Scientist: The target is purine nucleoside phosphorylase from Corynebacterium, possibly just one domain of it. Its sequence is: MGVRKVFTDRRAGNLGDHVGDDPARVKNNRDKLSALLGVDLVFMEQIHSPTVTEVTADNLASPVPATDALVTTLNNVGLVVLTADCVPVLLSDEDAGIIAAVHAGRMGARNGIIRRTVQRMEELGAVPANIHALMGAAASGEKYEVPEDMAADVESKLPGSRTTTVEGTCGIDVRAGLTRQLLSLGVRSIDADPRCTITEDNFFSYRREGATGRQAGVIWME

The starting minibinder has 64 residues: RDYFRSEVYREARLKFLAYVLKSRLVGAEEDKDGNVYYTFEDENGKKTIFMVSRKTGRFTLVAQ

Computed backbone of the complex, before any changes:
Amino acid sequence: MGVRKVFTDRRAGNLGDHVGDDPARVKNNRDKLSALLGVDLVFMEQIHSPTVTEVTADNLASPVPATDALVTTLNNVGLVVLTADCVPVLLSDEDAGIIAAVHAGRMGARNGIIRRTVQRMEELGAVPANIHALMGAAASGEKYEVPEDMAADVESKLPGSRTTTVEGTCGIDVRAGLTRQLLSLGVRSIDADPRCTITEDNFFSYRREGATGRQAGVIWME
Amino acid sequence: RDYFRSEVYREARLKFLAYVLKSRLVGAEEDKDGNVYYTFEDENGKKTIFMVSRKTGRFTLVAQ
């Protein structure tokens, strides 16, 4: 069978139930996505933490509370990460049958969400050299302006993340920092969607719009 | 099923990787199966090689 990875954009509608949208509309959008993919979806209550939670047959309830990464060895369970600028990261070791979905904003990434997720996958039997990491569209370093002290703080824990925006100001490229971190952890197969959610109108972007919807990354094993 | 299997994003993905590695792309070699080996070189002459699979489009570190 195999690992499946999908990213949505605005065409799937808002998938976030915590952004002030009509709960019935969000449920409808989520049900349509589940039907389209042919898999039940497990969401998480993302809080920008470094917390990782394993999904098992005994705890399939959705949303999984207060976590920013989900890991599972189950088949036919779609792990979902919601974003509007933060980096959605989908990790898989297909040979070991282990998958993960990670919400990596600047603070979660800085505080080790990816390192902790890879460690949890290893505890379940994954081998970093067999992991494929796929990052979706996110805020690019060219547009993700932050105060200088924030850029320095994030860079101190996520080397390679500090950059300069097209305006000449301090910026952060979280995907660049995560790529360097994944390589340092021994992950050899790493891909990123080059698109920026801030500049590409077909994505929801909090930085561009303020309160807005969420797109999703989804990963499952068939 | 791999989102990045498409050639459409190849140049952008290479530029991103060059940026991450603080390197420049200095070579590309295709093998008999259509896989392409991209060589990056940093300012100290250190080389890093990523292979792009024709079948999957995935980038994999193969030498550093």

Where does it sit?

Colleague: Its fourth strand pairs with the target's backbone at Arg188 and Ile190, while its first helix lies against the target helix around Ala176 and the loop around Pro194. All structures here are computed, and each mutation's effect is inferred from how a prediction model rates the interface, with nothing measured.

Scientist: What does Phe16Leu do in that binder helix?

Colleague: It is predicted to be very harmful. Phe16 rests against the target's Arg175, Ala176 and Ala192, and leucine may not cover that patch. The mutant cannot be placed reliably, though, so the explanation is uncertain.

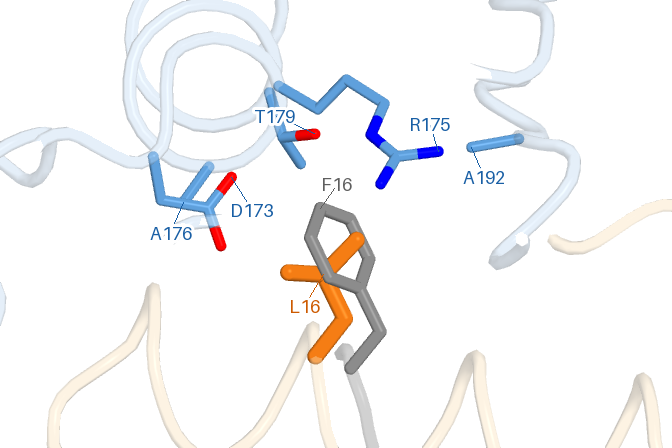
Phe16Leu, with the old side chain in gray, the new in orange and target residues, including Arg175, Ala176 and Ala192, in blue. Throughout, dashed lines are the polar contacts of just the one model drawn; the text goes by what most predictions agree on, which may be fewer bonds.

Scientist: And Phe16Ser/Arg58Ser?

Colleague: That pair is predicted to be severely damaging. Ser16 has no lasting hold on the target. Ser58 trades contact with target His132 for a hydrogen bond to target Asp191, which loses its salt bridge to binder Arg13. Either mutation could contribute.

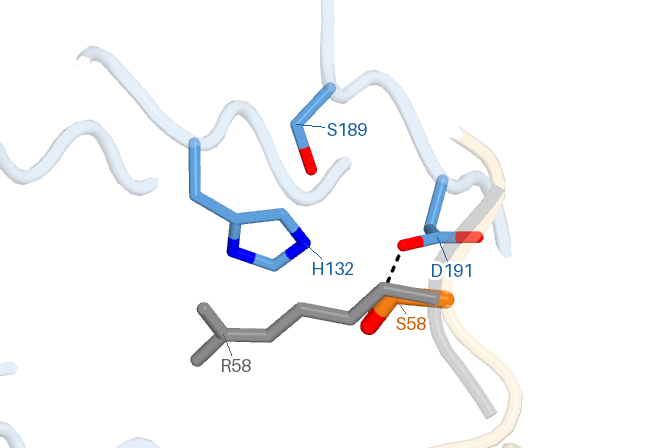
Arg58Ser with target His132, Ser189 and Asp191.

Scientist: What about Arg1Met/Phe59Leu?

Colleague: It is predicted to be harmless but no improvement, so the starting design remains the current lead. Binder residue 1 only grazes the target either way. Leu59 keeps the backbone bonds to target Ile190 and Asp191, which need no aromatic ring.

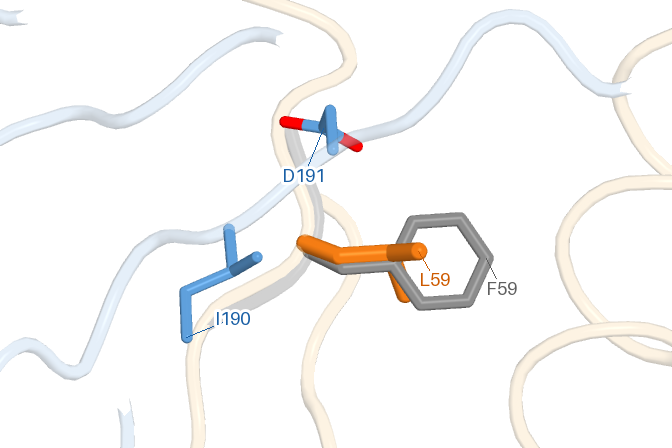
Phe59Leu beside target Ile190 and Asp191.

Scientist: How does Phe16Tyr/Phe59Arg fare?

Colleague: This mutant is predicted to be very harmful. Tyr16 gains hydrogen bonds to target Asp173 and Ala176, and Arg59 forms a salt bridge with target Asp191. However, binder Tyr19 and Val20 lose contact with target Ala176 and Arg180, respectively. The new polar bonds may not repay the cost of shedding water.

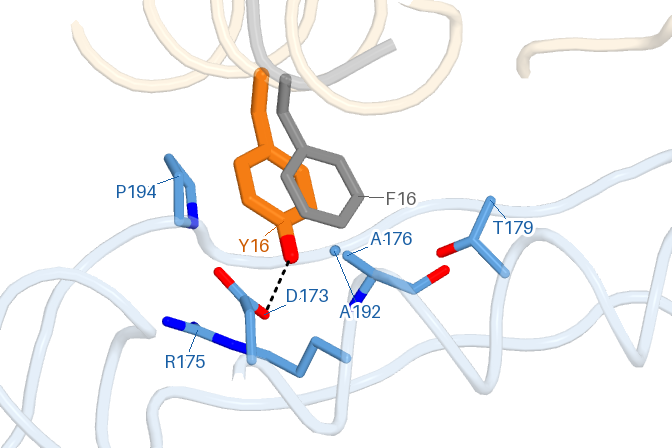
Phe16Tyr among target Asp173, Arg175, Ala176 and Pro194.

Scientist: Ser23Ala/Phe59Met?

Colleague: Predicted to be helpful, it becomes the current lead. The contacts don't show why: binder residue 23 has no regular partner on the target, and Met59 keeps the same backbone bonds. Neither mutation can be credited alone.

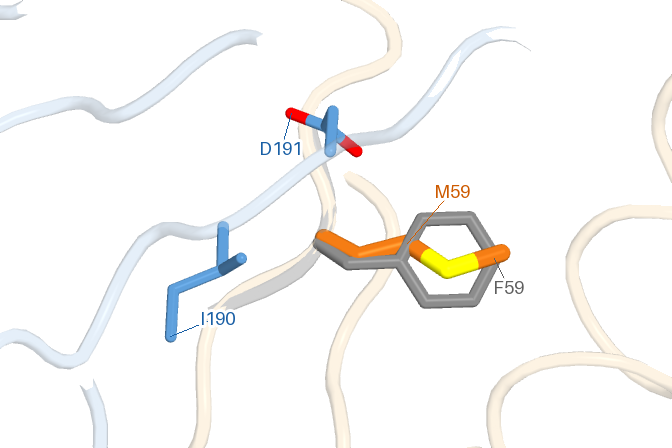
Phe59Met with target Ile190 and Asp191.

Scientist: What happens with Arg58Lys on that background?

Colleague: It is predicted to be highly damaging. Lys58 still touches target His132 and is no longer close to the like charge of target Lys5, while binder Tyr9 stops leaning on target Arg195. Those shifts hardly explain so large an effect.

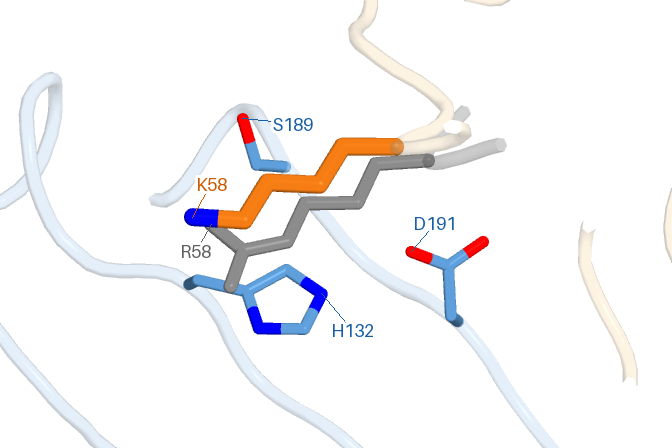
Arg58Lys near target His132, Ser189 and Asp191.

Scientist: And with Phe4Asp/Leu61Glu?

Colleague: Together they are predicted to be very harmful. Asp4 gives up the ring's contacts with target Leu134 and Asp191. Glu61 keeps its backbone bond to target Arg188 but no longer nestles against it. Both put a charge where a hydrophobic group touched the target, a plausible cost.

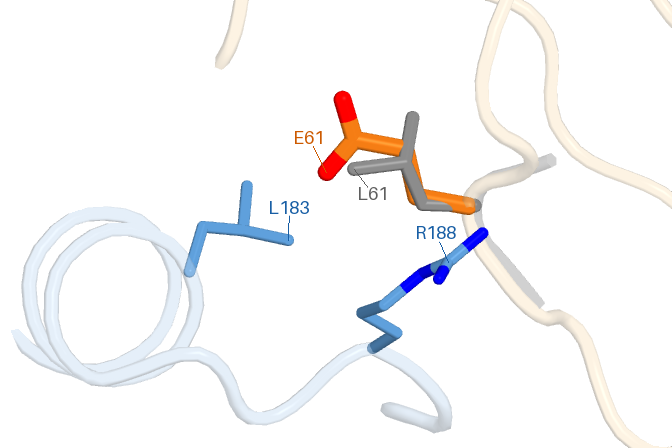
Leu61Glu beside target Leu183 and Arg188.

Scientist: How about Arg1Glu/Ala12Tyr?

Colleague: That is predicted to be strongly damaging. Binder residue 1 loses the backbone bond it makes to target Lys5 in the current lead. Tyr12 still meets target Pro194, but binder Phe16 leaves target Ala192, and Met59 loses its bond to target Asp191. Perhaps the larger ring displaces the helix.

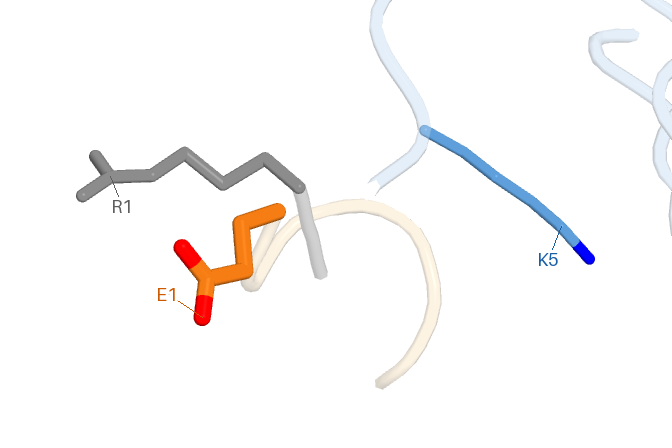
Arg1Glu with target Lys5.

Scientist: What does Tyr9Met/Arg13Thr do?

Colleague: It is predicted to be very harmful. Met9 touches target Asp193 in place of Pro194 and Arg195, losing tyrosine's hydrogen bond. Thr13 bonds to the backbone of target Ala192 but, being uncharged, cannot replace the salt bridge to Asp191. Binder Phe16 and Tyr19 also come away from target Ala176, suggesting a less well seated helix.

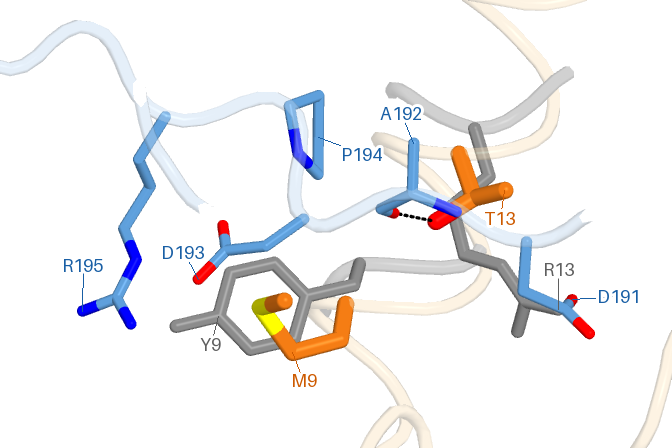
Tyr9Met/Arg13Thr along the target stretch from Asp191 to Arg195.

Scientist: Tyr3Phe/Thr60Arg?

Colleague: This pair is predicted to be harmful, though less severely. Phe3 retains the contact with target Asp193. Arg60 reaches the backbone of target Ala129 but brings a positive charge beside target Arg188, and repulsion may outweigh that new hydrogen bond.

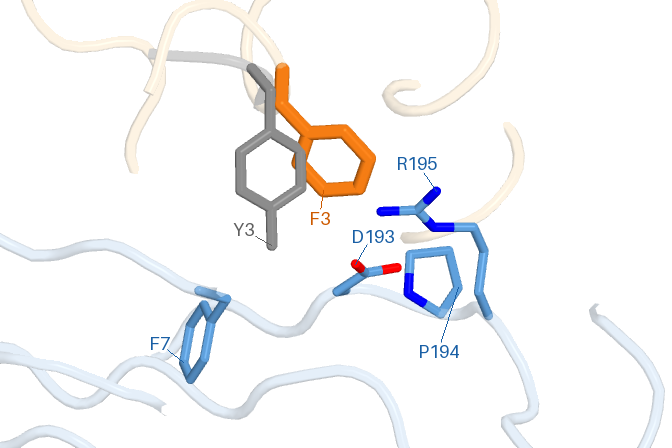
Tyr3Phe near target Phe7, Asp193, Pro194 and Arg195.

Scientist: What about the opposite charge, Thr60Asp?

Colleague: It is predicted to be severely damaging. Asp60 leaves target Arg188 and hydrogen-bonds to target Ser189, forming no salt bridge. Threonine suits a strand much better than aspartate does, which may matter more here than charge.

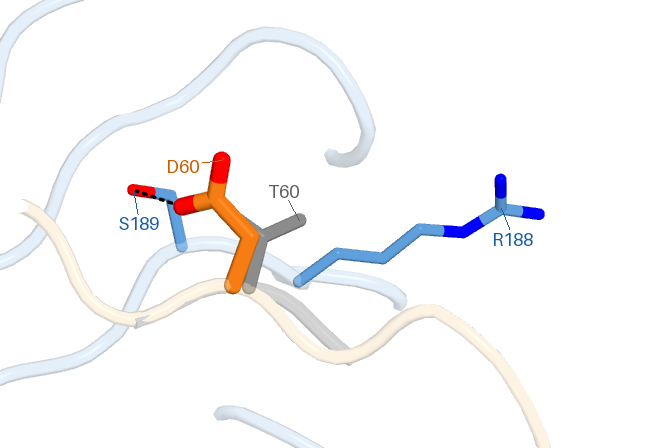
Thr60Asp with target Arg188 and Ser189.

Scientist: How does Phe50Trp/Arg58Lys compare?

Colleague: It is predicted to be advantageous, and both mutations enter the current lead. In the binder's third strand, Phe50 only brushed target Leu183, whereas the larger Trp50 settles against it. Lys58 stays by target His132 and Lys5. Since Arg58Lys alone was very unfavorable on the same background, the gain probably comes from tryptophan's hydrophobic contact, alone or in concert with the lysine.

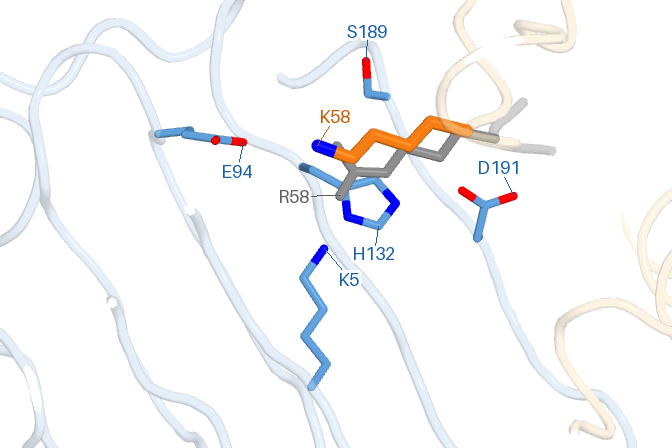
Arg58Lys among target Lys5, Glu94, His132 and Asp191.

Scientist: And Tyr3Gly/Val20Trp?

Colleague: That mutant is predicted to be highly damaging. Gly3 forfeits the contacts with target Asp193 and Arg195. Trp20 spreads over target Arg175, Ala176 and Ala192, while binder Phe16 loses the first two. The tryptophan seems to compete for a patch that is already filled.

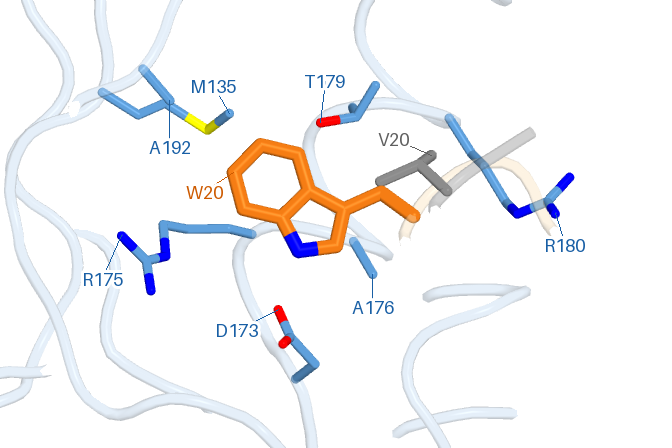
Val20Trp with target Met135, Asp173, Arg175, Ala176 and Ala192.

Scientist: What comes of Leu21Met/Lys58Tyr?

Colleague: It is predicted to be very harmful. Met21, like leucine, only skims the target. Tyr58 replaces a like-charge pairing with a hydrogen bond to target Lys5, but binder Tyr3, Phe4 and Phe16 lose contact with target Arg195, Phe7 and Ala176, respectively. The local gain may come at the expense of the wider fit.

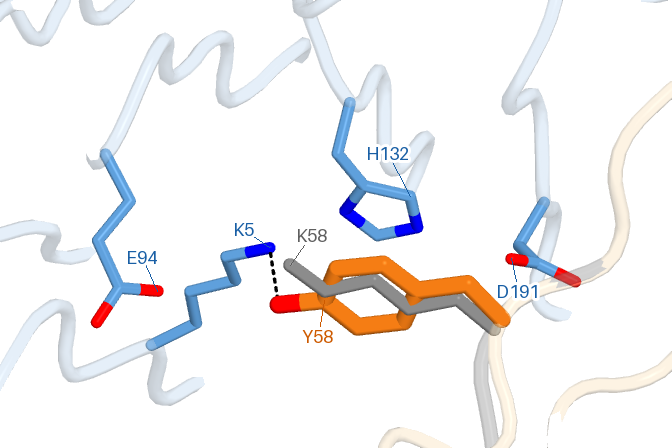
Lys58Tyr near target Lys5, Glu94, His132 and Asp191.

Scientist: What about Val8Glu, in the binder's first helix?

Colleague: This mutation is predicted to be helpful and joins the current lead. Neither side chain consistently touches the target, so contacts don't explain it. Glutamate generally suits an exposed helix better than valine, which might be the reason.

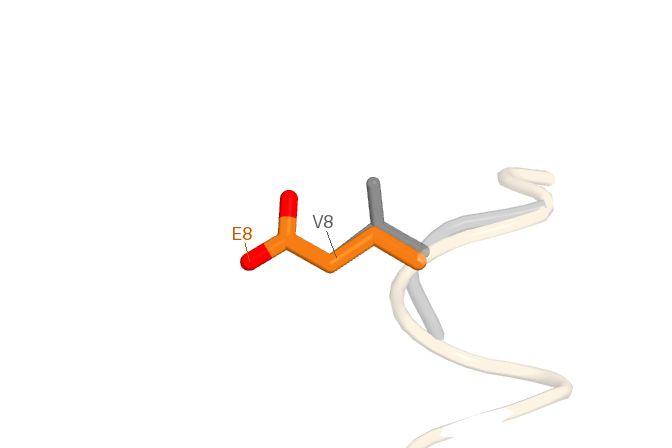
Val8Glu, with no target residue close enough to be drawn.

Scientist: And going back with Lys58Arg?

Colleague: The reversal is predicted to be tolerated, with essentially no change, so Lys58 stays. Both side chains lie against target His132 near target Lys5. The earlier large difference between them apparently depends on the surrounding sequence.

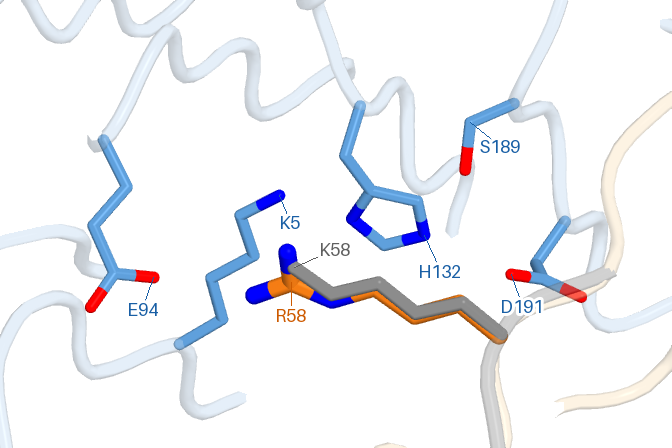
Lys58Arg with target Lys5, Glu94, His132 and Asp191.

Scientist: How does Leu21Tyr/Leu61Trp do?

Colleague: It is predicted to be damaging. Tyr21 remains at the fringe of the interface. Trp61 adds contact with target Leu183, but binder Thr60 loses its hydrogen bond and contact with target Ser189. The bulky ring may disturb the neighboring part of the strand.

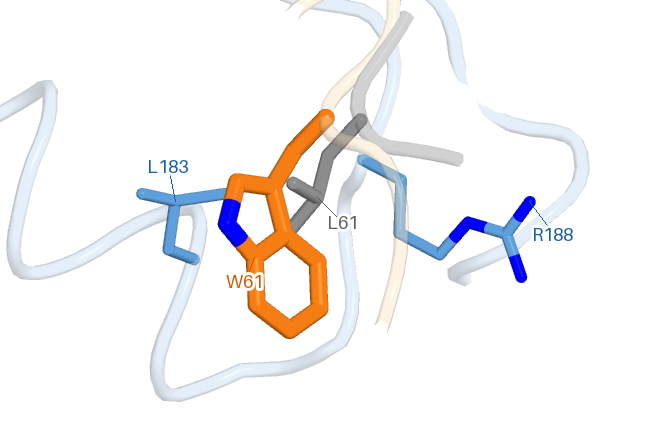
Leu61Trp beside target Leu183 and Arg188.

Scientist: Which design comes out best overall?

Colleague: The one carrying Val8Glu/Ser23Ala/Phe50Trp/Arg58Lys/Phe59Met. It is predicted to be far better than the start, and its interface is modelled with confidence. Its sequence is: RDYFRSEEYREARLKFLAYVLKARLVGAEEDKDGNVYYTFEDENGKKTIWMVSRKTGKMTLVAQ

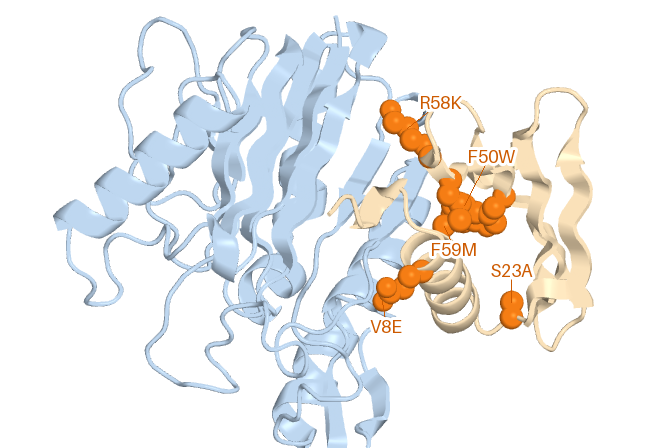
The final complex, with the target in pale blue, the binder in pale orange and side chains that differ from the start as orange spheres.

Scientist: So what does this target want from a binder?

Colleague: The predictions favor a paired strand beside a closely fitted helix. Binder residues 59 and 61 bond to the backbone of target Ile190 and Arg188, preferably with a nonpolar side chain such as methionine at 59, threonine at 60 and leucine at 61. Nearby, binder Trp50 covers target Leu183 and Ile190, and in the final design either lysine or arginine serves at 58.

On the binder helix, they favor Phe16 against target Arg175, Ala176 and Ala192, and glutamate at 8, away from the interface. They also support keeping the compact Ala12 and Val20, the salt bridge from Arg13 to target Asp191, and the aromatic Tyr3, Phe4 and Tyr9 around target Asp193, although those binder positions changed only in double mutants.

They argue against shrinking Phe16 or putting a charge at 60 and, less certainly, against a polar group at 16, acids at 4 and 61, or extra bulk at 12, 20 and 61. A new hydrogen bond or salt bridge is no promise of a better prediction, especially when existing contacts are lost along the way.